The target is kinesin light chain from Rotaria, possibly a single domain of it.

Target sequence: MGDYSKALEFYEKSLKIKENALPSNHPSLANSYNNIGAVYNYMGDYSKALEFYEKSHKIYEKALPPNHPHLATSYNNIGQVYNNMGDYSKALEFYEKALSIWQKSLPPSHPHIQSVRNAIDNVRKKM

Starting minibinder sequence: SERERLLAELRERVEELRREGRLAGLPPEFEEQVEAYRRRVEEGDDEFDEADYKGLLIFAASQ

Predicted structure:
Amino acid sequence: MGDYSKALEFYEKSLKIKENALPSNHPSLANSYNNIGAVYNYMGDYSKALEFYEKSHKIYEKALPPNHPHLATSYNNIGQVYNNMGDYSKALEFYEKALSIWQKSLPPSHPHIQSVRNAIDNVRKKM
Amino acid sequence: SERERLLAELRERVEELRREGRLAGLPPEFEEQVEAYRRRVEEGDDEFDEADYKGLLIFAASQ
């Protein structure tokens, strides 16, 4: 497990501070939900990882333009959870959404584009 | 300062992960978060959420 429980403890403390100070649709709350989702994903609690990543995604959808790279980041993170669960059809779906946005919003040589292409290739090999 | 010490530890951990070729296994937003923290420390930003950055450091150390 490593120190994931400790990381989660601090991220949850941060979330409580933000919830008391910010409206429920504030992007800083989306950042907190994303961080918590990442910890759950690395702990192997994929149900909770998806719950928190989806909360984060809903805020970003409302706050950001449709081709904003943070929406691609959000799709990529959901894709990683599905890949870790072995749901390769859904992993591919979300990775391709991330790639589509990043191709429109980032230079072609950007590391995120190469990383998600590698993830897509790896998922396709497993299907 | 404590902010500066946390930043130094985090940057050292990022370099370790880079040398080990393990940055690709991290969430894509990770380096952006480290850079945002660096900027807040260097600019003397009063809006500091220490709990958030302690979470980030421990997460990085768990990789």
């Amino acid at each position: 497990m490593g120190d994931y429980s400790k990381a989660l403890e601090f991220y949850e403390k941060s979330l409580k501070i933000k919830e008391n100070a910010l409206p429920s649709n504030h992007p800083s709350l989306a950042n907190s939900y994303n961080n918590i989702g990442a910890v759950y994903n690395y702990m192997g609690d994929y149900s909770k990882a998806l719950e928190f990543y989806e909360k984060s995604h809903k805020i970003y959808e409302k706050a950001l333009p449709p081709n904003h790279p943070h929406l691609a980041t959000s799709y990529n993170n959901i894709g990683q959870v599905y890949n870790n669960m072995g749901d390769y059809s859904k992993a591919l779906e979300f990775y391709e959404k991330a790639l589509s946005i990043w191709q429109k919003s980032l230079p072609p040589s950007h590391p995120h584009i190469q990383s998600v292409r590698n993830a897509i290739d790896n998922v396709r090999k497993k299907m | 300062s404590e902010r500066e010490r946390l930043l130094a530890e985090l940057r050292e951990r990022v370099e370790e992960l880079r040398r080990e070729g393990r940055l690709a296994g991290l969430p894509p937003e990770f380096e952006e978060q480290v850079e945002a923290y660096r900027r807040r420390v260097e600019e003397g930003d009063d809006e500091f959420d220490e709990a958030d950055y302690k979470g980030l450091l421990i997460f990085a150390a768990s990789q």

All structures and effects on binding described here are computed estimates, and none has been tested by experiment.

The first round tries F59W. The binder's F59, on helix 3, rests against target Y4, A38, V39 and Y42. The edit makes predicted binding much weaker, and the variant cannot be placed reliably on the target. The larger indole may not fit the space that a phenyl ring fills.

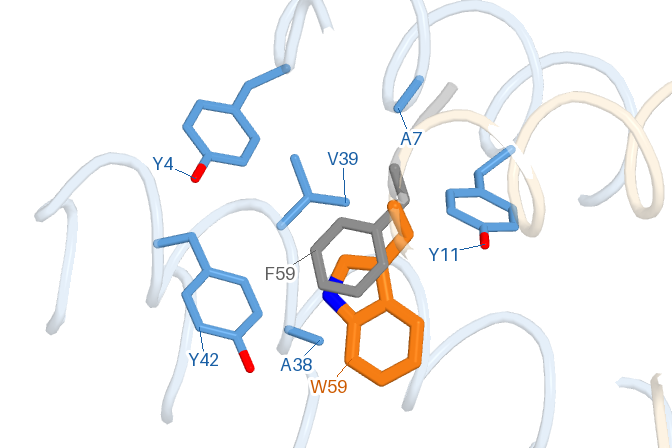
F59W near target Y4, A38, V39 and Y42, with the old side chain gray, the new one orange and target residues blue. In every panel, a dashed line is a polar contact in that particular model; the description keeps to bonds found in a majority of the models.

Next comes P28R+Q33F. The binder's loop residue P28 lies against target W102 and H112, while its Q33, on helix 2, hydrogen-bonds to target N35. Under these edits, the modeled affinity drops sharply, and no dependable pose emerges. Either a charge beside the target's rings or the loss of a hydrogen-bonding amide could be responsible.

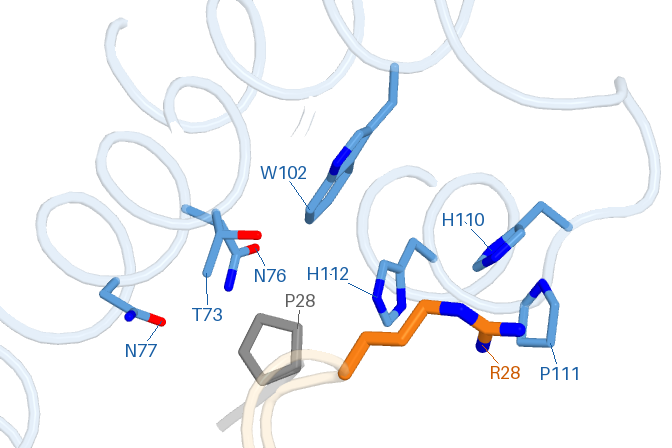
P28R, laid onto the earlier design's pose, near target W102 and H112.

Round three changes the same proline alone, with P28I. Our model suggests that this enhances recognition of the target, and it becomes the best design so far. Isoleucine touches the same target residues, W102 and H112, though binder S62 loses its hydrogen bond to the backbone of target D3. A branched hydrocarbon may simply fit those rings more snugly.

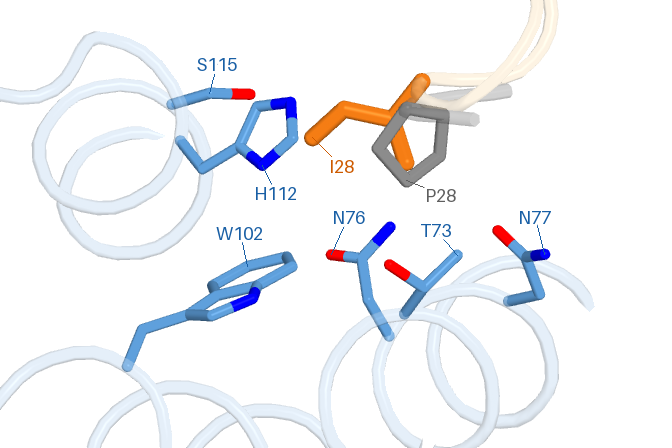
P28I near target W102 and H112.

Round four tries F48Y+F59H. The binder's loop residue F48 has no persistent target contact, and its F59 now meets target Y4, V39 and Y42. Predicted affinity is greatly diminished versus the best design so far. The new tyrosine reaches target I17 and K18, while the histidine hydrogen-bonds to target Y11 but leaves Y4. Binder P27 and Q63 also come off target Y42. A polar ring may be a poor substitute in this hydrophobic patch, though the tyrosine could share the blame.

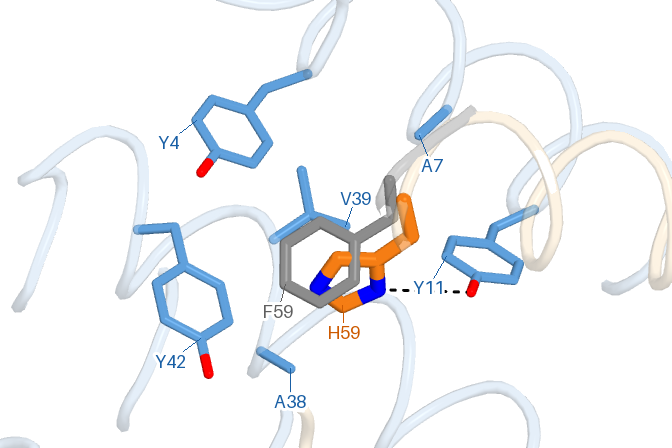
F59H near target Y4, Y11, V39 and Y42.

In D49E+L56V, the binder's loop residue D49 starts out just grazing target S14, and its L56, on helix 3, makes a backbone hydrogen bond to target Y11. With these edits, the modeled interaction is badly undermined. The glutamate only brushes target K18, and the valine keeps the bond while adding packing on Y11. These contacts do not explain the loss, although valine is less comfortable in a helix than leucine.

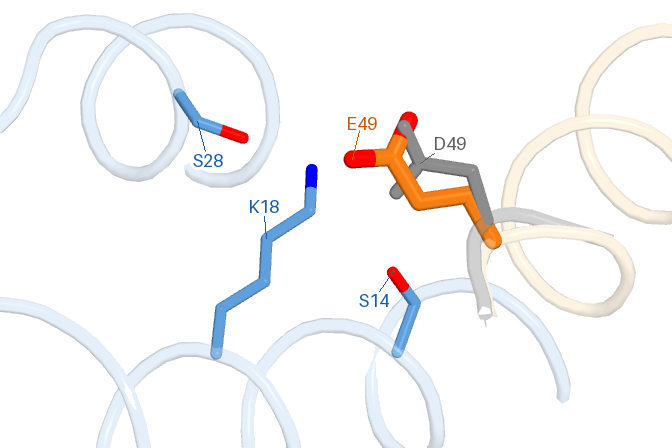
D49E near target S14 and K18.

Round six tries A51L on helix 3, where the binder's alanine sits against target K13 and S14. The edit makes predicted binding weaker. Leucine keeps both neighbors and also reaches target F10, so the extra contact brings no benefit in this setting.

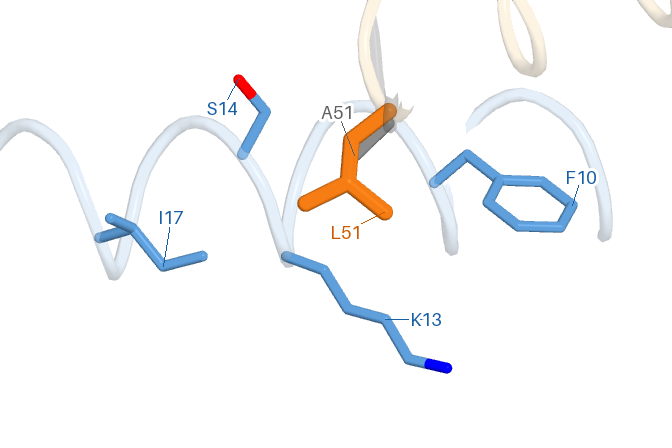
A51L near target F10, K13 and S14.

A51M+L56Y replaces that same alanine along with the binder leucine whose backbone bonds to target Y11. The computed affinity falls steeply. Methionine reaches target F10 in addition to K13 and S14, and tyrosine adds packing on Y11 while keeping the bond. Both rounds that replace L56 fare badly, which hints that leucine matters there, but neither changes it alone.

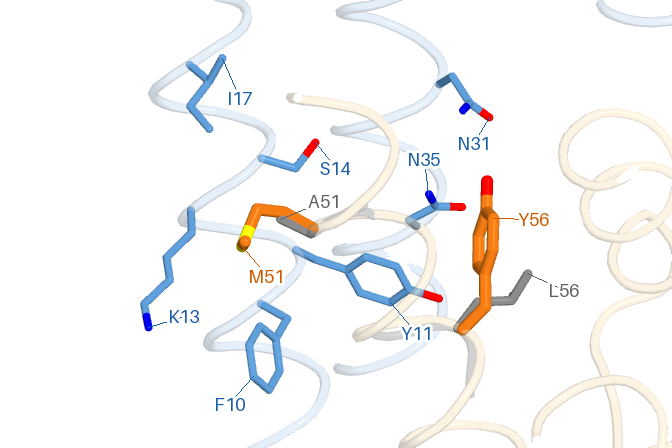
A51M+L56Y near target F10, Y11, K13 and S14.

Round eight applies L26P+E29R to the binder's loop. Its L26 lightly touches target Y42, while its E29 hydrogen-bonds to target N34 and N77 and lies against T73. Our model suggests that the pair severely hinders recognition, leaving no trustworthy pose. Arginine cannot accept hydrogen bonds as a carboxylate does, and proline may distort the loop.

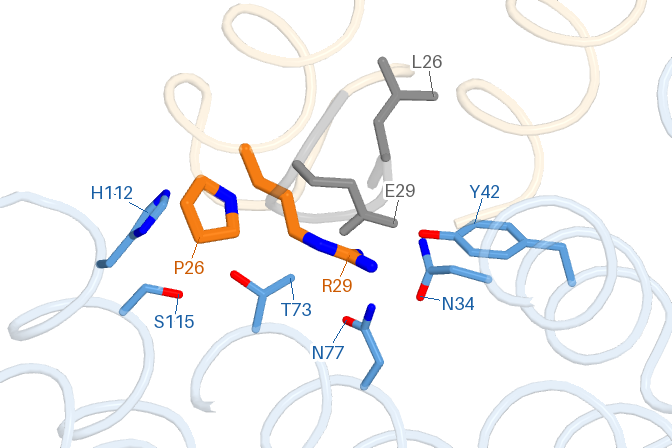
L26P+E29R, laid onto the earlier design's pose, near target N34, Y42, T73 and N77.

I28L+F59R alters the binder's isoleucine beside target W102 and H112 and its phenylalanine against target Y4, V39 and Y42. Predicted affinity ends up far below the best design so far, and the binding pose is unresolved. A charge in the hydrophobic patch is the more obvious suspect, though the leucine is not tested separately.

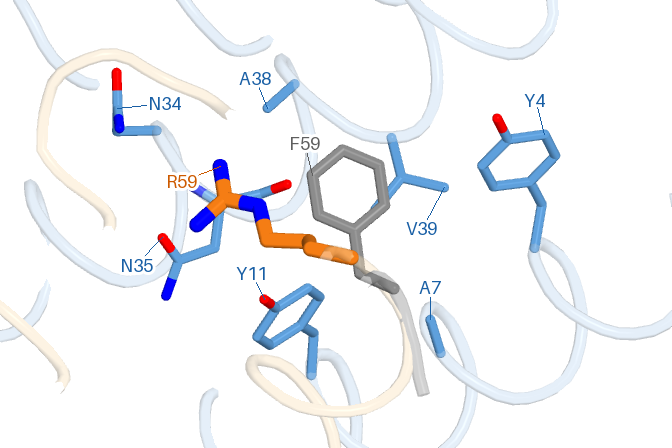
F59R, laid onto the earlier design's pose, near target Y4, A38 and V39.

Round ten tries E29R+G55A. Binder E29 bonds to target N34 and N77, and binder G55, on helix 3, skims target A7, F10 and Y11. The modeled interaction is heavily undermined, again without a reliable pose. Charge reversal is common to this round and round eight, but the added methyl could also crowd the closely approaching helix.

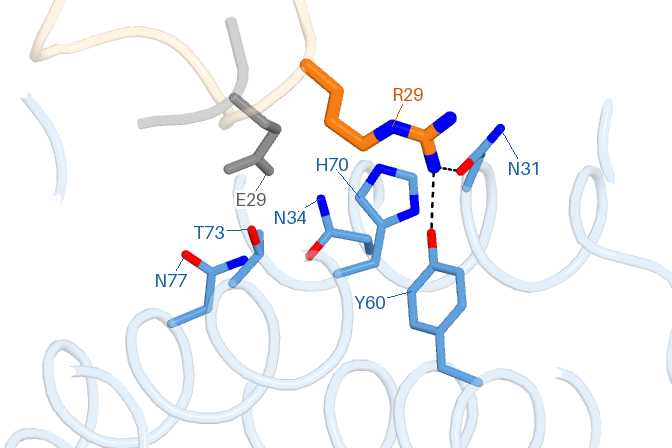
E29R near target N34, T73 and N77.

In I28Y+Q63A, binder I28 starts against target W102 and H112, and the binder's terminal Q63 hydrogen-bonds to target Y4 and rests on Y42. The pair makes predicted binding weaker. The tyrosine adds contact with target T73 and N76 and a hydrogen bond to S115. The alanine stays on Y42 but cannot keep the glutamine's bond. Binder S62 gains a backbone bond to Y4, while binder P27 leaves Y42, suggesting that the bulky ring may displace the loop.

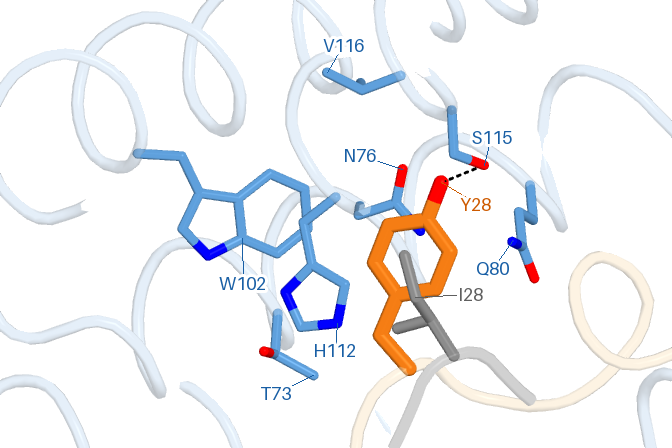
I28Y near target T73, N76, W102, H112 and S115.

Round twelve replaces that isoleucine alone, with I28M. The modeled affinity moves downward. Methionine still touches target W102 and H112, and binder S62 regains its bond to target D3, so the contacts offer no explanation. Perhaps a flexible chain costs more to order than a compact, branched one.

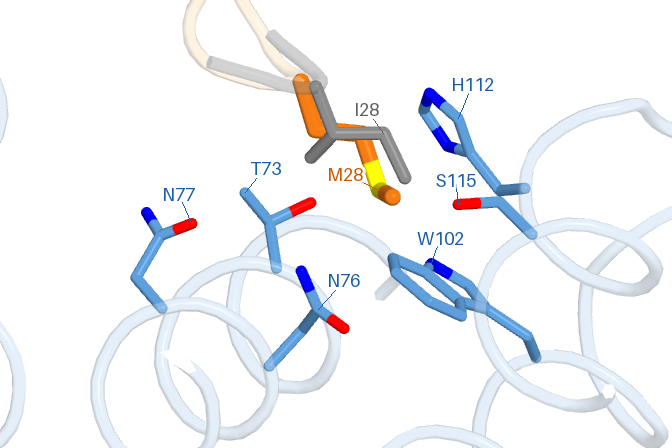
I28M near target W102 and H112.

Next is G25E+I58A. The binder's loop residue G25 makes a backbone hydrogen bond to target Y42, and its I58, on helix 3, contacts target D3, K6, A7 and F10. Our model suggests that the pair enhances recognition, and both edits are carried forward. The glutamate keeps the backbone bond, while the alanine touches only K6 and A7. Binder Q33 gains a hydrogen bond to target N31, F59 reaches target A7, and S62 bonds to the backbone of target D3. A smaller side chain may let helix 3 settle closer, although neither edit is isolated.

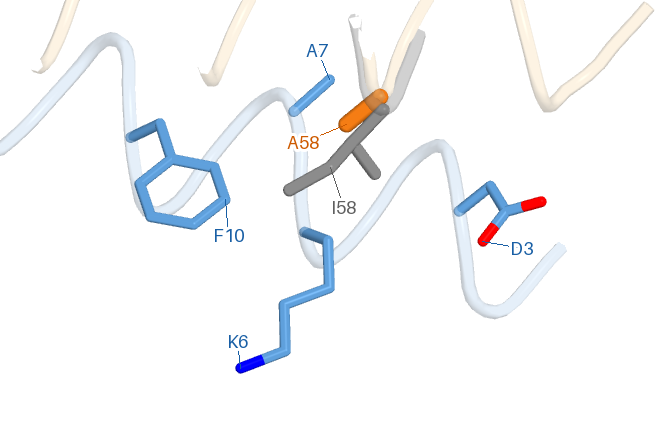
I58A near target D3, K6, A7 and F10.

Round fourteen tries E29S, at the binder glutamate that engages target N34, N77 and T73. Predicted affinity is much diminished versus the best design so far. Serine makes only glancing contact with N34 and T73. Binder Q33 also loses target N31, and binder F59 loses target A7 and A38. Together with the arginine variants, this suggests a need for glutamate's reach and hydrogen-bond acceptors.

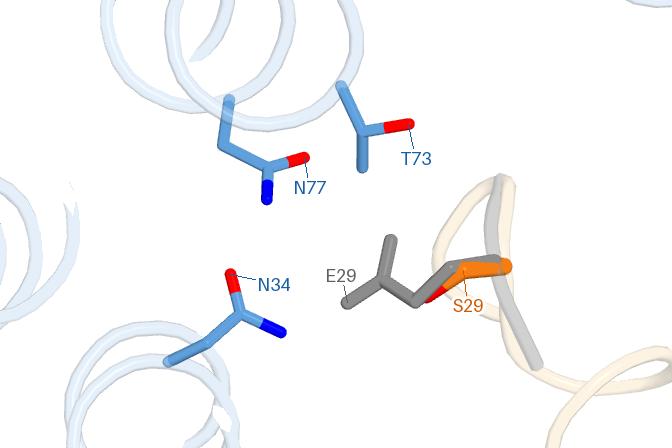
E29S near target N34, T73 and N77.

I28P+G55A restores the binder's original proline beside target W102 and H112 and enlarges the glycine that skims target A7, F10 and Y11. The computed interaction is strongly undermined. Proline makes only faint contacts, while alanine presses on A7, F10 and Y11. Binder L56 loses its bond to Y11, Q33 loses target N31, and F59 leaves A7. The methyl may wedge helix 3 away, but the reversal of a favorable edit probably contributes too.

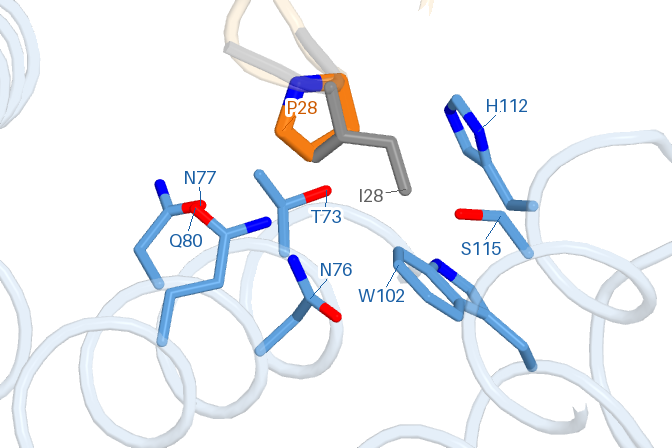
I28P near target N76, N77, Q80 and H112.

Round sixteen tries L26M+A51L, with binder L26 grazing target Y42 and binder A51 against target K13 and S14. The pair makes predicted binding stronger and becomes the best design so far. The new side chains keep those same partners, but the loop's contacts shift. Binder A24 now meets target P111 and makes a backbone bond to H112, and binder E25 moves its backbone bond from target Y42 to Q80. Binder I28 leaves H112, and E29 loses target N34. Since A51L alone was unfavorable earlier, the gain may come from methionine reshaping the loop, or from leucine fitting differently now that G25E+I58A is present.

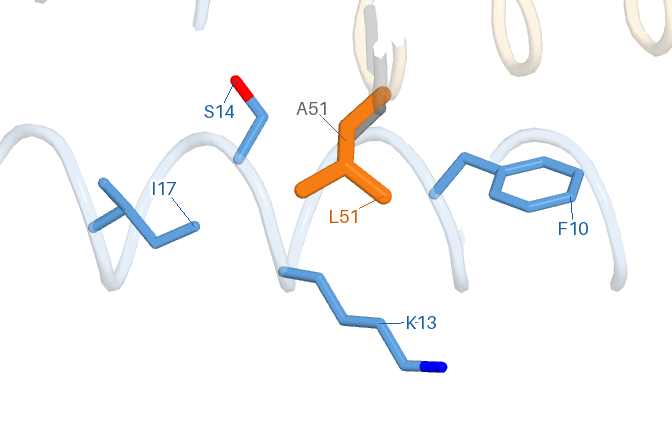
A51L near target K13 and S14.

Round seventeen tries L7A on the binder's helix 1, at a leucine with no lasting target contact. The modeled affinity declines. Alanine also stays clear of the target, yet binder A24 loses target P111 and H112, E25 returns from target Q80 to Y42, and I28 rests on target W102 and H112 again. The leucine may support the fold that positions this loop.

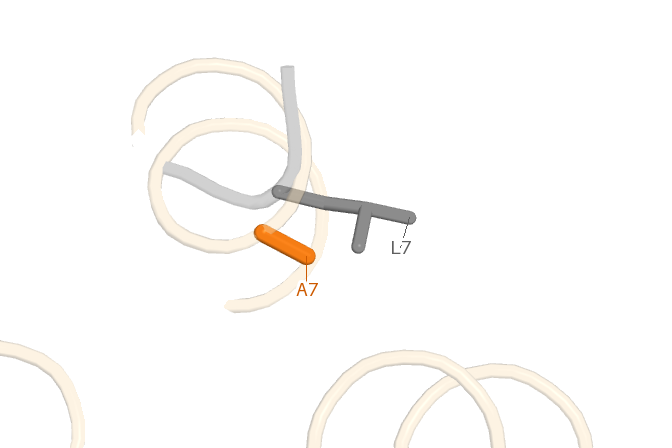
L7A, with no target residue close enough to be drawn.

The best design overall is that of round sixteen, carrying G25E+L26M+P28I+A51L+I58A. It is predicted to bind far better than the start, with a confidently modeled interface.

Final sequence: SERERLLAELRERVEELRREGRLAEMPIEFEEQVEAYRRRVEEGDDEFDELDYKGLLAFAASQ

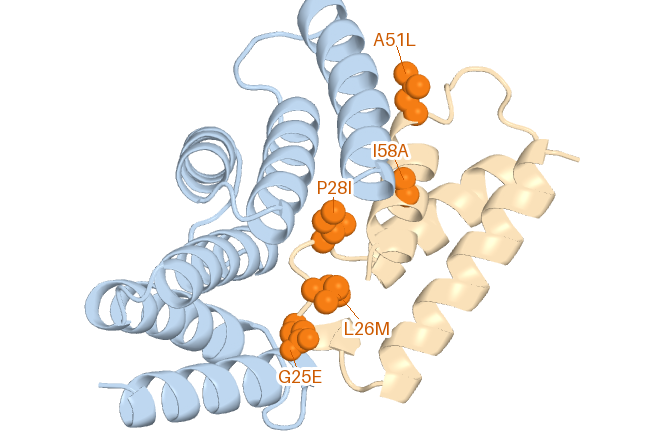
The whole final complex, with the target pale blue, the binder pale orange and side chains that differ from the start as orange spheres.

The predictions favor a binder whose helix 3 lies close along the target, with phenylalanine at 59 against target Y4, A38, V39 and Y42. Larger, polar and charged replacements there all fare badly, though only tryptophan is tried alone. Glycine at 55 and alanine at 58 appear to suit this close approach, with L56 retained. Polar contacts flank them, from binder D52 to target S14 and K18, including a salt bridge to the lysine, and from binder S62 and Q63 to target Y4. Leucine at 51 is favored only in the later combination.

In the binder's loop, the predictions favor branched isoleucine at 28 and glutamate at 29, rather than a flexible or bulky residue at the former or a short or positive one at the latter. Their exact partners are less certain, since the final model puts I28 on target N35 and A38 and bonds E29 to target T73 and H112, with the backbone of binder P27 taking up target N34 and N77. The models also argue against trimming supporting residues such as binder L7, or adding bulk merely to touch more of the target.